# Shaping a helical minibinder for a tail fiber assembly protein

A surface that mixes nonpolar side chains, exposed backbone and charged groups makes competing demands on a binder, which must cover the greasy parts while finding partners for any polar groups it shields from water. The site considered here, on a tail fiber assembly protein from Enterobacter, is such a surface.

Target sequence, possibly a single domain of the protein: MNNLGTFKRYTPESPPVPGAAYIKNADGTDWYTITWDKERIAGNIYAATDAEGKIICVTDDGSALFPVDMTVWEIPENDAPEGILTDGYNARIIDGVYSLDQVVIARGTQSSLLREAKDKIAILQDAVDLNMATEVEKFLLIEWKKYRVLVYRVQPGEDWPPKPE

Starting binder, 70 residues long: RRERYREIIREFYAIFKEIYKELKKRFKEKFGKENGGKDDEEEFRKVFQPLFNQAIDKVLEILEEILERN

Computed backbone of the complex, before any changes:
């Protein structure tokens, strides 16, 4: 992905549209020079970030974006991170690396772990209910139930509890 | 407070993105048929994008003033 730099307000000497708002990057490139190039914007996704790299807006139509005081990343559609257009608002781009927000990642991991625990508990509970459980299976049932409660309580940024064994 | 400003700006940009796309769609339907449908997106961009962005810029200025005041 290409770092287009930070776009700032300026006044062109001969504005093509009088009275319009204009922004340019440090290289002197006007945002309209990019977005009026139909082939360029048709092949690229644009992500605008704040100074901390946190995504403010992502679009597959660069002309729908006016990124004042934001850093803009130009991302070829073929190289775009999966889900960036739908999940990008919970993400960052740092040094060209896209990553989901810690909260979104934690919620996805939590969901996956809870589903696994549910499946393990269901099998072990059936064994107990049918009087078929070994002493190890009875112990694991209790440990998986404890694990499920702990996973449910994990906050973003905290470590995950170890799986029962 | 910086976190709430960021959230407000995100919502603003998300809403404006959708409004822009809807306006472009309606412009294409009305203007494109009258002009034979050719280059309607390019014409929308060159005529309306800068004026639409003038409105965005004004809203951003007001939001920045509110943040600095508090």
């Amino acid at each position: 992905m290409n770092n287009l730099g930070t776009f700032k307000r300026y006044t062109p000497e001969s504005p093509p549209v009088p009275g319009a708002a204009y922004i340019k990057n440090a290289d002197g490139t006007d945002w309209y020079t990019i977005t009026w190039d139909k082939e360029r914007i048709a092949g690229n996704i644009y992500a605008a970030t704040d100074a901390e790299g946190k995504i403010i807006c992502v679009t597959d139509d660069g002309s729908a974006l006016f990124p004042v005081d934001m850093t803009v990343w130009e991302i070829p559609e073929n190289d775009a991170p999966e889900g960036i257009l739908t999940d990008g608002y919970n993400a960052r781009i740092i040094d060209g690396v896209y990553s989901l927000d810690q909260v979104v990642i934690a919620r996805g991991t939590q969901s996956s772990l809870l589903r696994e625990a549910k499946d393990k508990i269901a099998i072990l509970q059936d064994a107990v209910d049918l009087n078929m459980a070994t002493e190890v299976e009875k112990f694991l049932l209790i440990e998986w139930k404890k694990y499920r409660v702990l996973v449910y309580r994990v906050q973003p940024g905290e470590d995950w509890p170890p799986k029962p064994e | 407070r910086r976190e709430r400003y960021r959230e407000i700006i995100r919502e603003f940009y998300a809403i404006f993105k959708e409004i822009y796309k809807e306006l472009k769609k309606r412009f294409k339907e009305k203007f494109g048929k009258e002009n034979g449908g050719k280059d309607d997106e390019e014409e929308f961009r060159k005529v309306f994008q800068p004026l639409f962005n003038q409105a965005i810029d004004k809203v951003l200025e007001i939001l920045e003033e509110i943040l600095e005041r508090n």

The binder presents two helices. Helix 1 lies along the target strand containing I56 and C57, while helix 2 faces the target's aromatic Y32, W36 and F66. Each variant is built on the current lead, initially the starting design. Nothing here is measured: the structures are predicted, and every effect on binding is a judgment drawn from how a model rated the interface.

## 1. N53L

With N53L, predicted binding is weaker, and the change is dropped. On helix 2, the binder's N53 hydrogen-bonds to target Y32 and rests against target F66. Leucine touches both rings but cannot form the bond, suggesting that extra nonpolar contact is a poor exchange for the amide here.

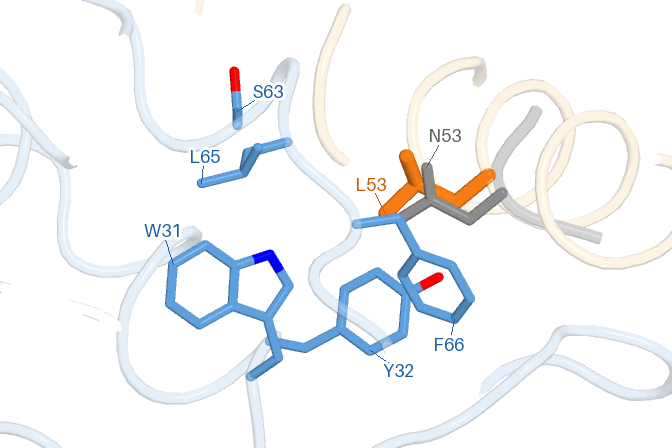
N53L, with the old side chain in gray, the new one in orange and target residues, including Y32 and F66, in blue. Here and below, any dashes link polar atoms that lie close in one sampled model; the text goes by what most predictions agree on, which may be fewer bonds.

## 2. Y20F+E42V+L60I

Y20F+E42V+L60I brings a large predicted loss and is set aside. In the current lead, binder Y20 lies against target S63 and A64 and hydrogen-bonds to S63, binder E42 grazes target K38, and binder L60 meets target V68. The changes remove a hydroxyl, remove a charge and shift a branch point. The variant cannot be placed reliably on the target, and no single change can be blamed.

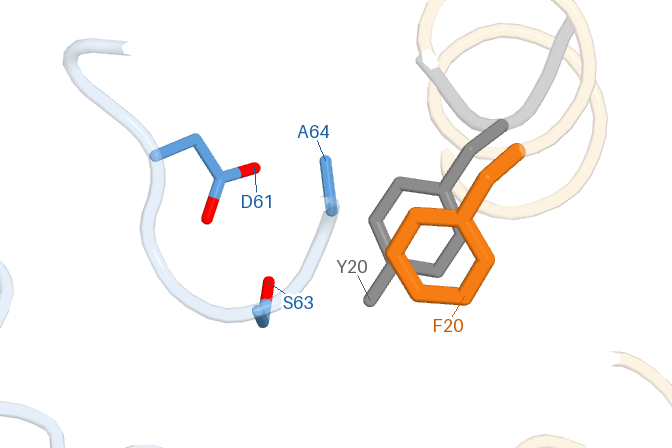
Y20F beside target D61, S63 and A64.

## 3. Y13M

Predicted affinity is essentially unchanged by Y13M, so tyrosine stays. From helix 1, the binder's Y13 nestles among target C57, L65, F66 and M70 and hydrogen-bonds to the F66 backbone. Methionine gives up that bond and contacts target I56, C57 and M70. A flexible nonpolar chain appears able to stand in for the ring.

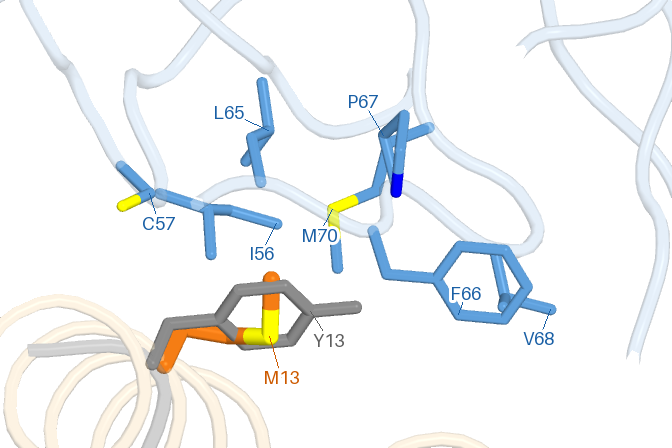
Y13M among target I56, C57, L65, F66 and M70.

## 4. E64D

E64D performs about as well as the current lead in silico and is not adopted. The binder's E64 forms a salt bridge with target R9 but also sits near the like charge of target D69. The shorter aspartate makes no lasting contact. Attraction and repulsion may cancel, or this position may simply contribute little.

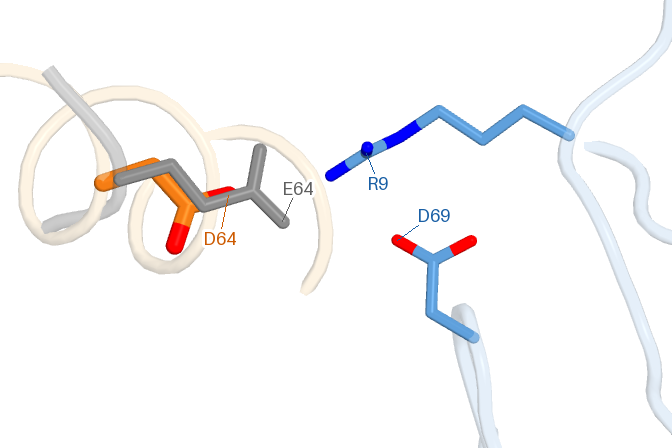
E64D with target R9 and D69.

## 5. R10Q

The modelled interaction gets stronger with R10Q, which becomes the current lead. On helix 1, arginine hydrogen-bonds to the backbone of target I55 and Y89 and leans on target I56. Glutamine preserves all of this and also settles against target Y89. A shorter, neutral side chain may satisfy the same backbone groups at a lower cost of shedding water.

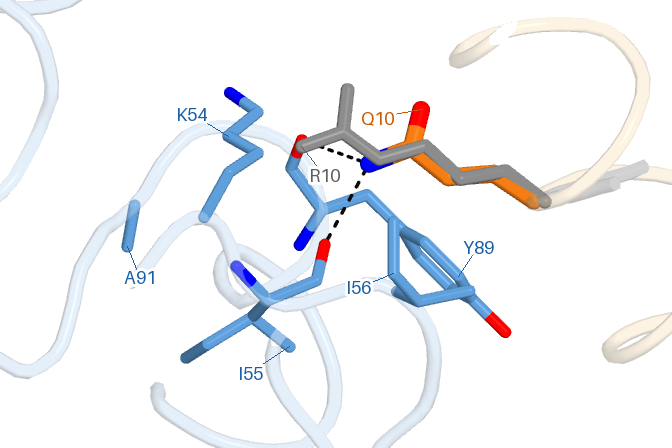
R10Q alongside target I55, I56 and Y89.

## 6. P50I

Predicted affinity increases with P50I, and it is carried forward alongside R10Q. The binder's P50, within helix 2, touches target V17, Y32 and W36. Isoleucine keeps these neighbors and reaches target P16 and Y22 as well. Fuller coverage of this hydrophobic patch is a likely explanation. Replacing proline also restores a backbone NH, which may steady the helix.

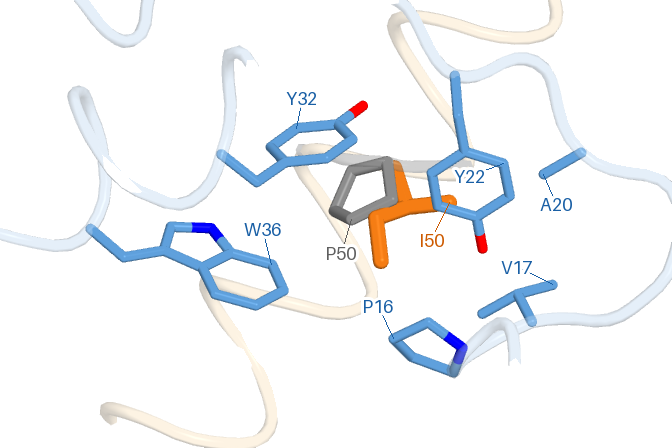
P50I among target P16, V17, Y22, Y32 and W36.

## 7. R6A+K46E+I56R

The variant R6A+K46E+I56R severely underperforms in silico and is discarded. In the current lead, binder R6 forms salt bridges with target D50 and E52, binder K46 lies against target W36, and the binder's own I56 brushes target F66. The variant yields no trustworthy bound arrangement. Alanine cannot make the salt bridges, and the other changes alter the charge near aromatic rings, but their effects cannot be separated.

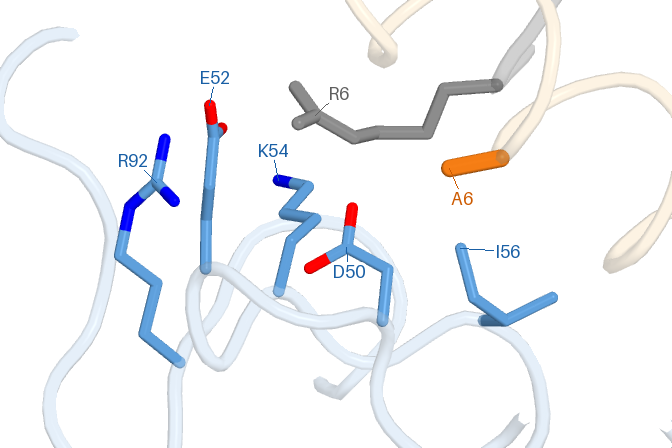
R6A, overlaid on the earlier design's pose, near target D50, E52 and K54.

## 8. E61Q

E61Q leaves predicted binding much as it was, and glutamate is retained. Either side chain makes only glancing contact with target R9 from helix 2. The charge therefore seems to matter little in this design.

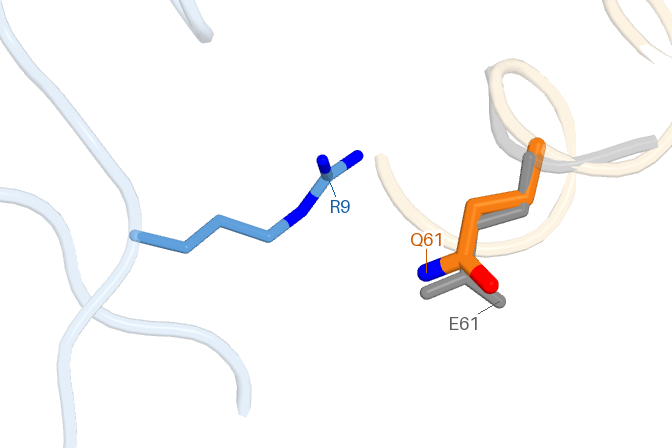
E61Q next to target R9.

## 9. K17R

Predicted affinity decreases with K17R, so the current lead stands. The binder's K17, on helix 1, hydrogen-bonds to the backbone of target V58 and touches target T59. Arginine loses these contacts and rests on target A64 instead. Although the charge is conserved, its broad guanidinium group may fit less well beside the strand.

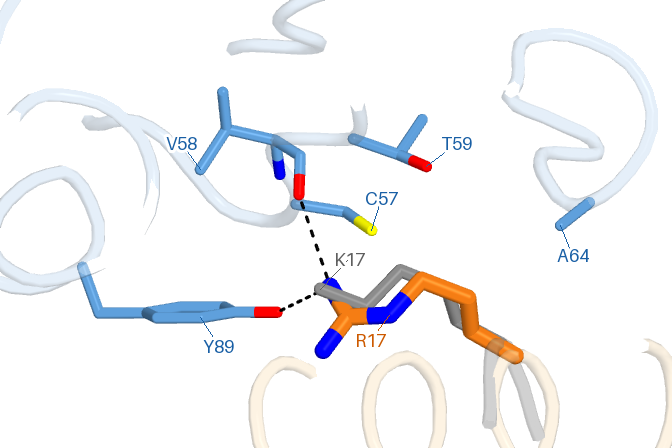
K17R with target V58, T59 and A64.

## 10. N53T

N53T makes the modelled interaction much weaker and is not kept. Like asparagine, threonine hydrogen-bonds to target Y32 and touches target F66, so the local contacts do not explain the result. Elsewhere, binder K17, K21 and K24 lose contacts with target T59, A64 and S63, respectively. Threonine branches close to the backbone and may disturb how the helices sit. Taken with N53L, this suggests that both shape and polarity matter here.

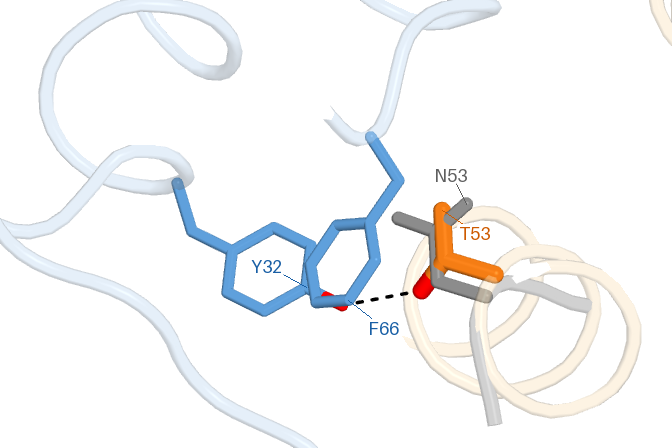
N53T beside target Y32 and F66.

## 11. R6K+Y13F+D57A

A predicted loss follows from R6K+Y13F+D57A, and none of these changes goes forward. Binder K6 keeps the salt bridge to target D50 but not to E52. Binder F13, lacking a hydroxyl, loses the bond to the target's F66 backbone. Binder A57 touches target F66 but gives up aspartate's salt bridge to target R9. Each change removes a polar interaction, and any of them could contribute.

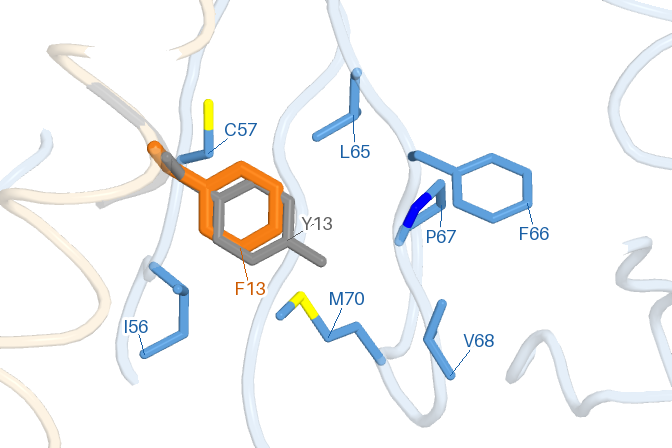
Y13F among target I56, C57, L65, F66 and M70.

## 12. R6E+Y13M+Y20H

R6E+Y13M+Y20H underperforms the current lead in silico and is dropped. Binder E6 puts a negative charge near target D50, where arginine formed a salt bridge. Binder M13 retains only target C57 and M70 as neighbors, while binder H20 stays against target S63 and A64 and adds a bond to the S63 backbone. Since Y13M alone was neutral earlier, the charge reversal is a plausible cause, though it is not isolated.

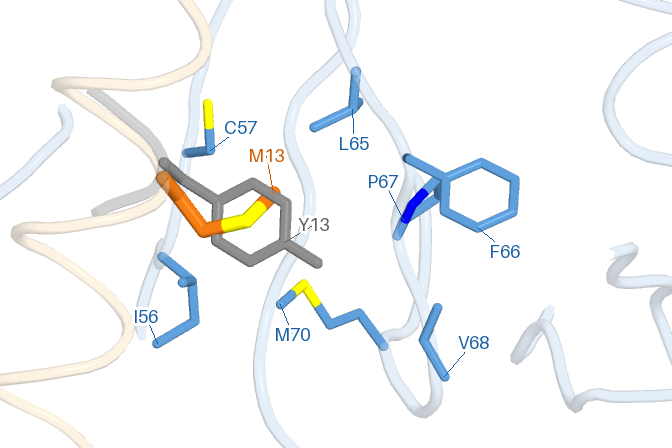
Y13M with target C57, F66 and M70.

## 13. A14K+L51Q+Q54T

Predicted binding is stronger with A14K+L51Q+Q54T, and all three changes enter the current lead. Binder K14 contacts target Y89, as alanine did, and binder Q51 skims target V17, as leucine did. At binder position 54, threonine moves a hydrogen bond from the backbone of target G19 to that of A21, and lies against A21 as well as A20. This is the most visible difference, but the predicted gain belongs to the set.

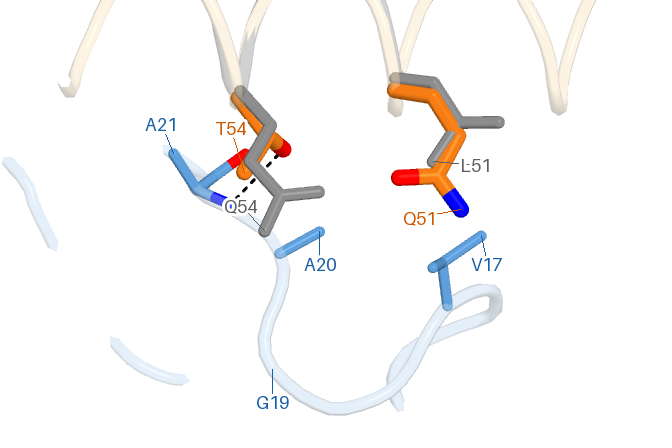
Q54T and L51Q near target V17, G19, A20 and A21.

## 14. K17M

The modelled interaction holds steady with K17M, so lysine remains. In the current lead, binder K17 hydrogen-bonds to target Y89 and to the target's V58 backbone. Methionine instead fits against target C57, T59, A64 and L65. This broader packing may repay the lost bonds in a way that arginine's limited contact did not.

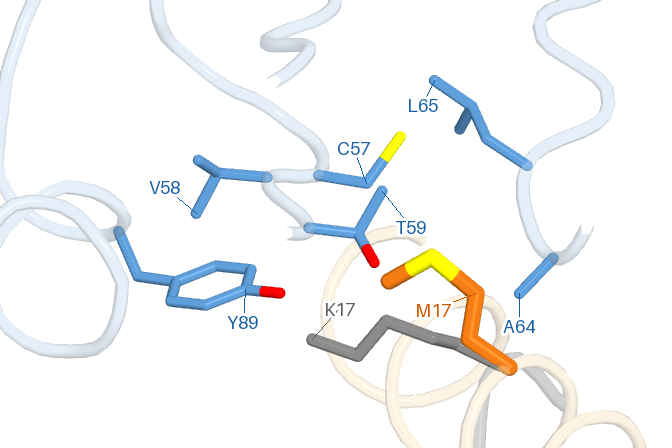
K17M among target C57, V58, T59, A64, L65 and Y89.

## 15. Y13K

With Y13K, predicted affinity decreases sharply, and tyrosine is kept. The binder's Y13 now lies against target I56, C57 and M70 and bonds to the target's F66 backbone. The lysine variant's placement is too uncertain for its contacts to be read. Because methionine was tolerated, the likely difficulty is putting a charge into a nonpolar patch.

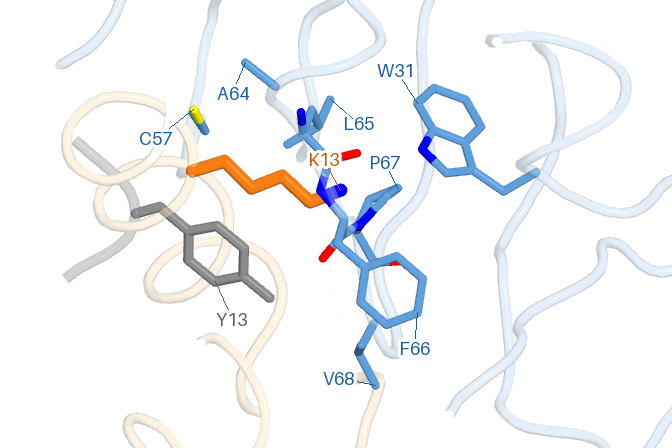
Y13K, overlaid on the earlier design's pose, near target C57, L65 and F66.

## 16. Q10I+I50L+I56Y

The modelled interaction gets weaker with Q10I+I50L+I56Y, leaving the current lead in place. Binder I10 still touches target I56 and Y89 but cannot make glutamine's bonds to the target backbone. Binder L50 exchanges target P16 for A20 within the same patch, and binder Y56 finds no stable partner where isoleucine grazed target F66. The lost hydrogen bonds offer the simplest explanation, although the other changes may contribute.

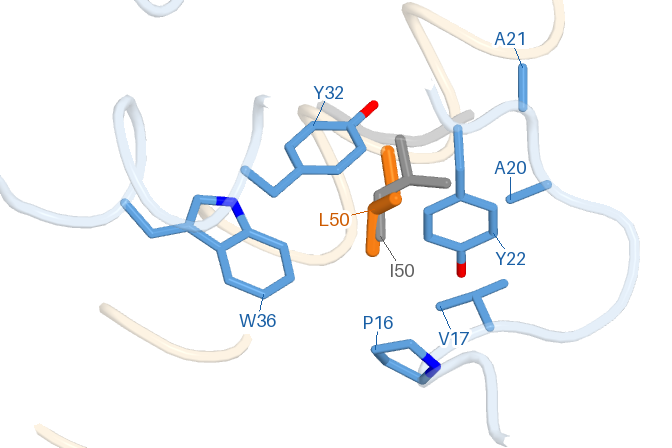
I50L among target P16, V17, A20, Y22, Y32 and W36.

## The final design and what the target asks for

The best design carries R10Q+A14K+P50I+L51Q+Q54T. Its predicted binding is far stronger than that of the starting design, and its interface is modelled with confidence.

Final sequence: RRERYREIIQEFYKIFKEIYKELKKRFKEKFGKENGGKDDEEEFRKVFQIQFNTAIDKVLEILEEILERN

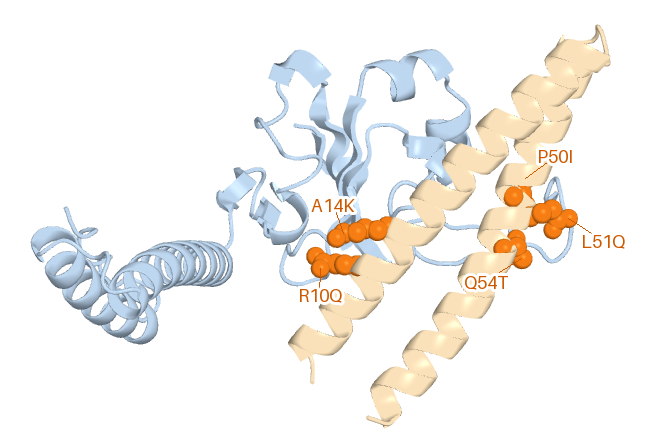
The whole final complex, with the target in pale blue, the binder in pale orange and side chains that differ from the start as orange spheres.

On binder helix 1, the predictions favor glutamine at position 10, bonding to the backbone of target I55 and Y89, and a large uncharged side chain, tyrosine or methionine, at position 13 against target C57 and M70. Binder position 17 accepts either lysine's hydrogen bonds or methionine's packing. Binder R6, facing target D50 and E52, and binder Y20, over target S63 and A64, seem worth keeping, though both were changed only in combinations.

On binder helix 2, the predictions favor isoleucine over proline at position 50, in the patch around target Y22, Y32 and W36, and asparagine at position 53 beside target Y32. Combined changes lend more tentative support to binder T54 against the target's A21 backbone and binder D57 opposite target R9. Binder positions 61 and 64 appear tolerant of conservative changes.

The predictions disfavor lysine at binder position 13, arginine at 17, and leucine or threonine at 53, and probably also an acid at 6 or a nonpolar residue at 10. Overall, they favor a binder that fills the target's hydrophobic patches while keeping well-fitted polar partners for its exposed backbone and charges.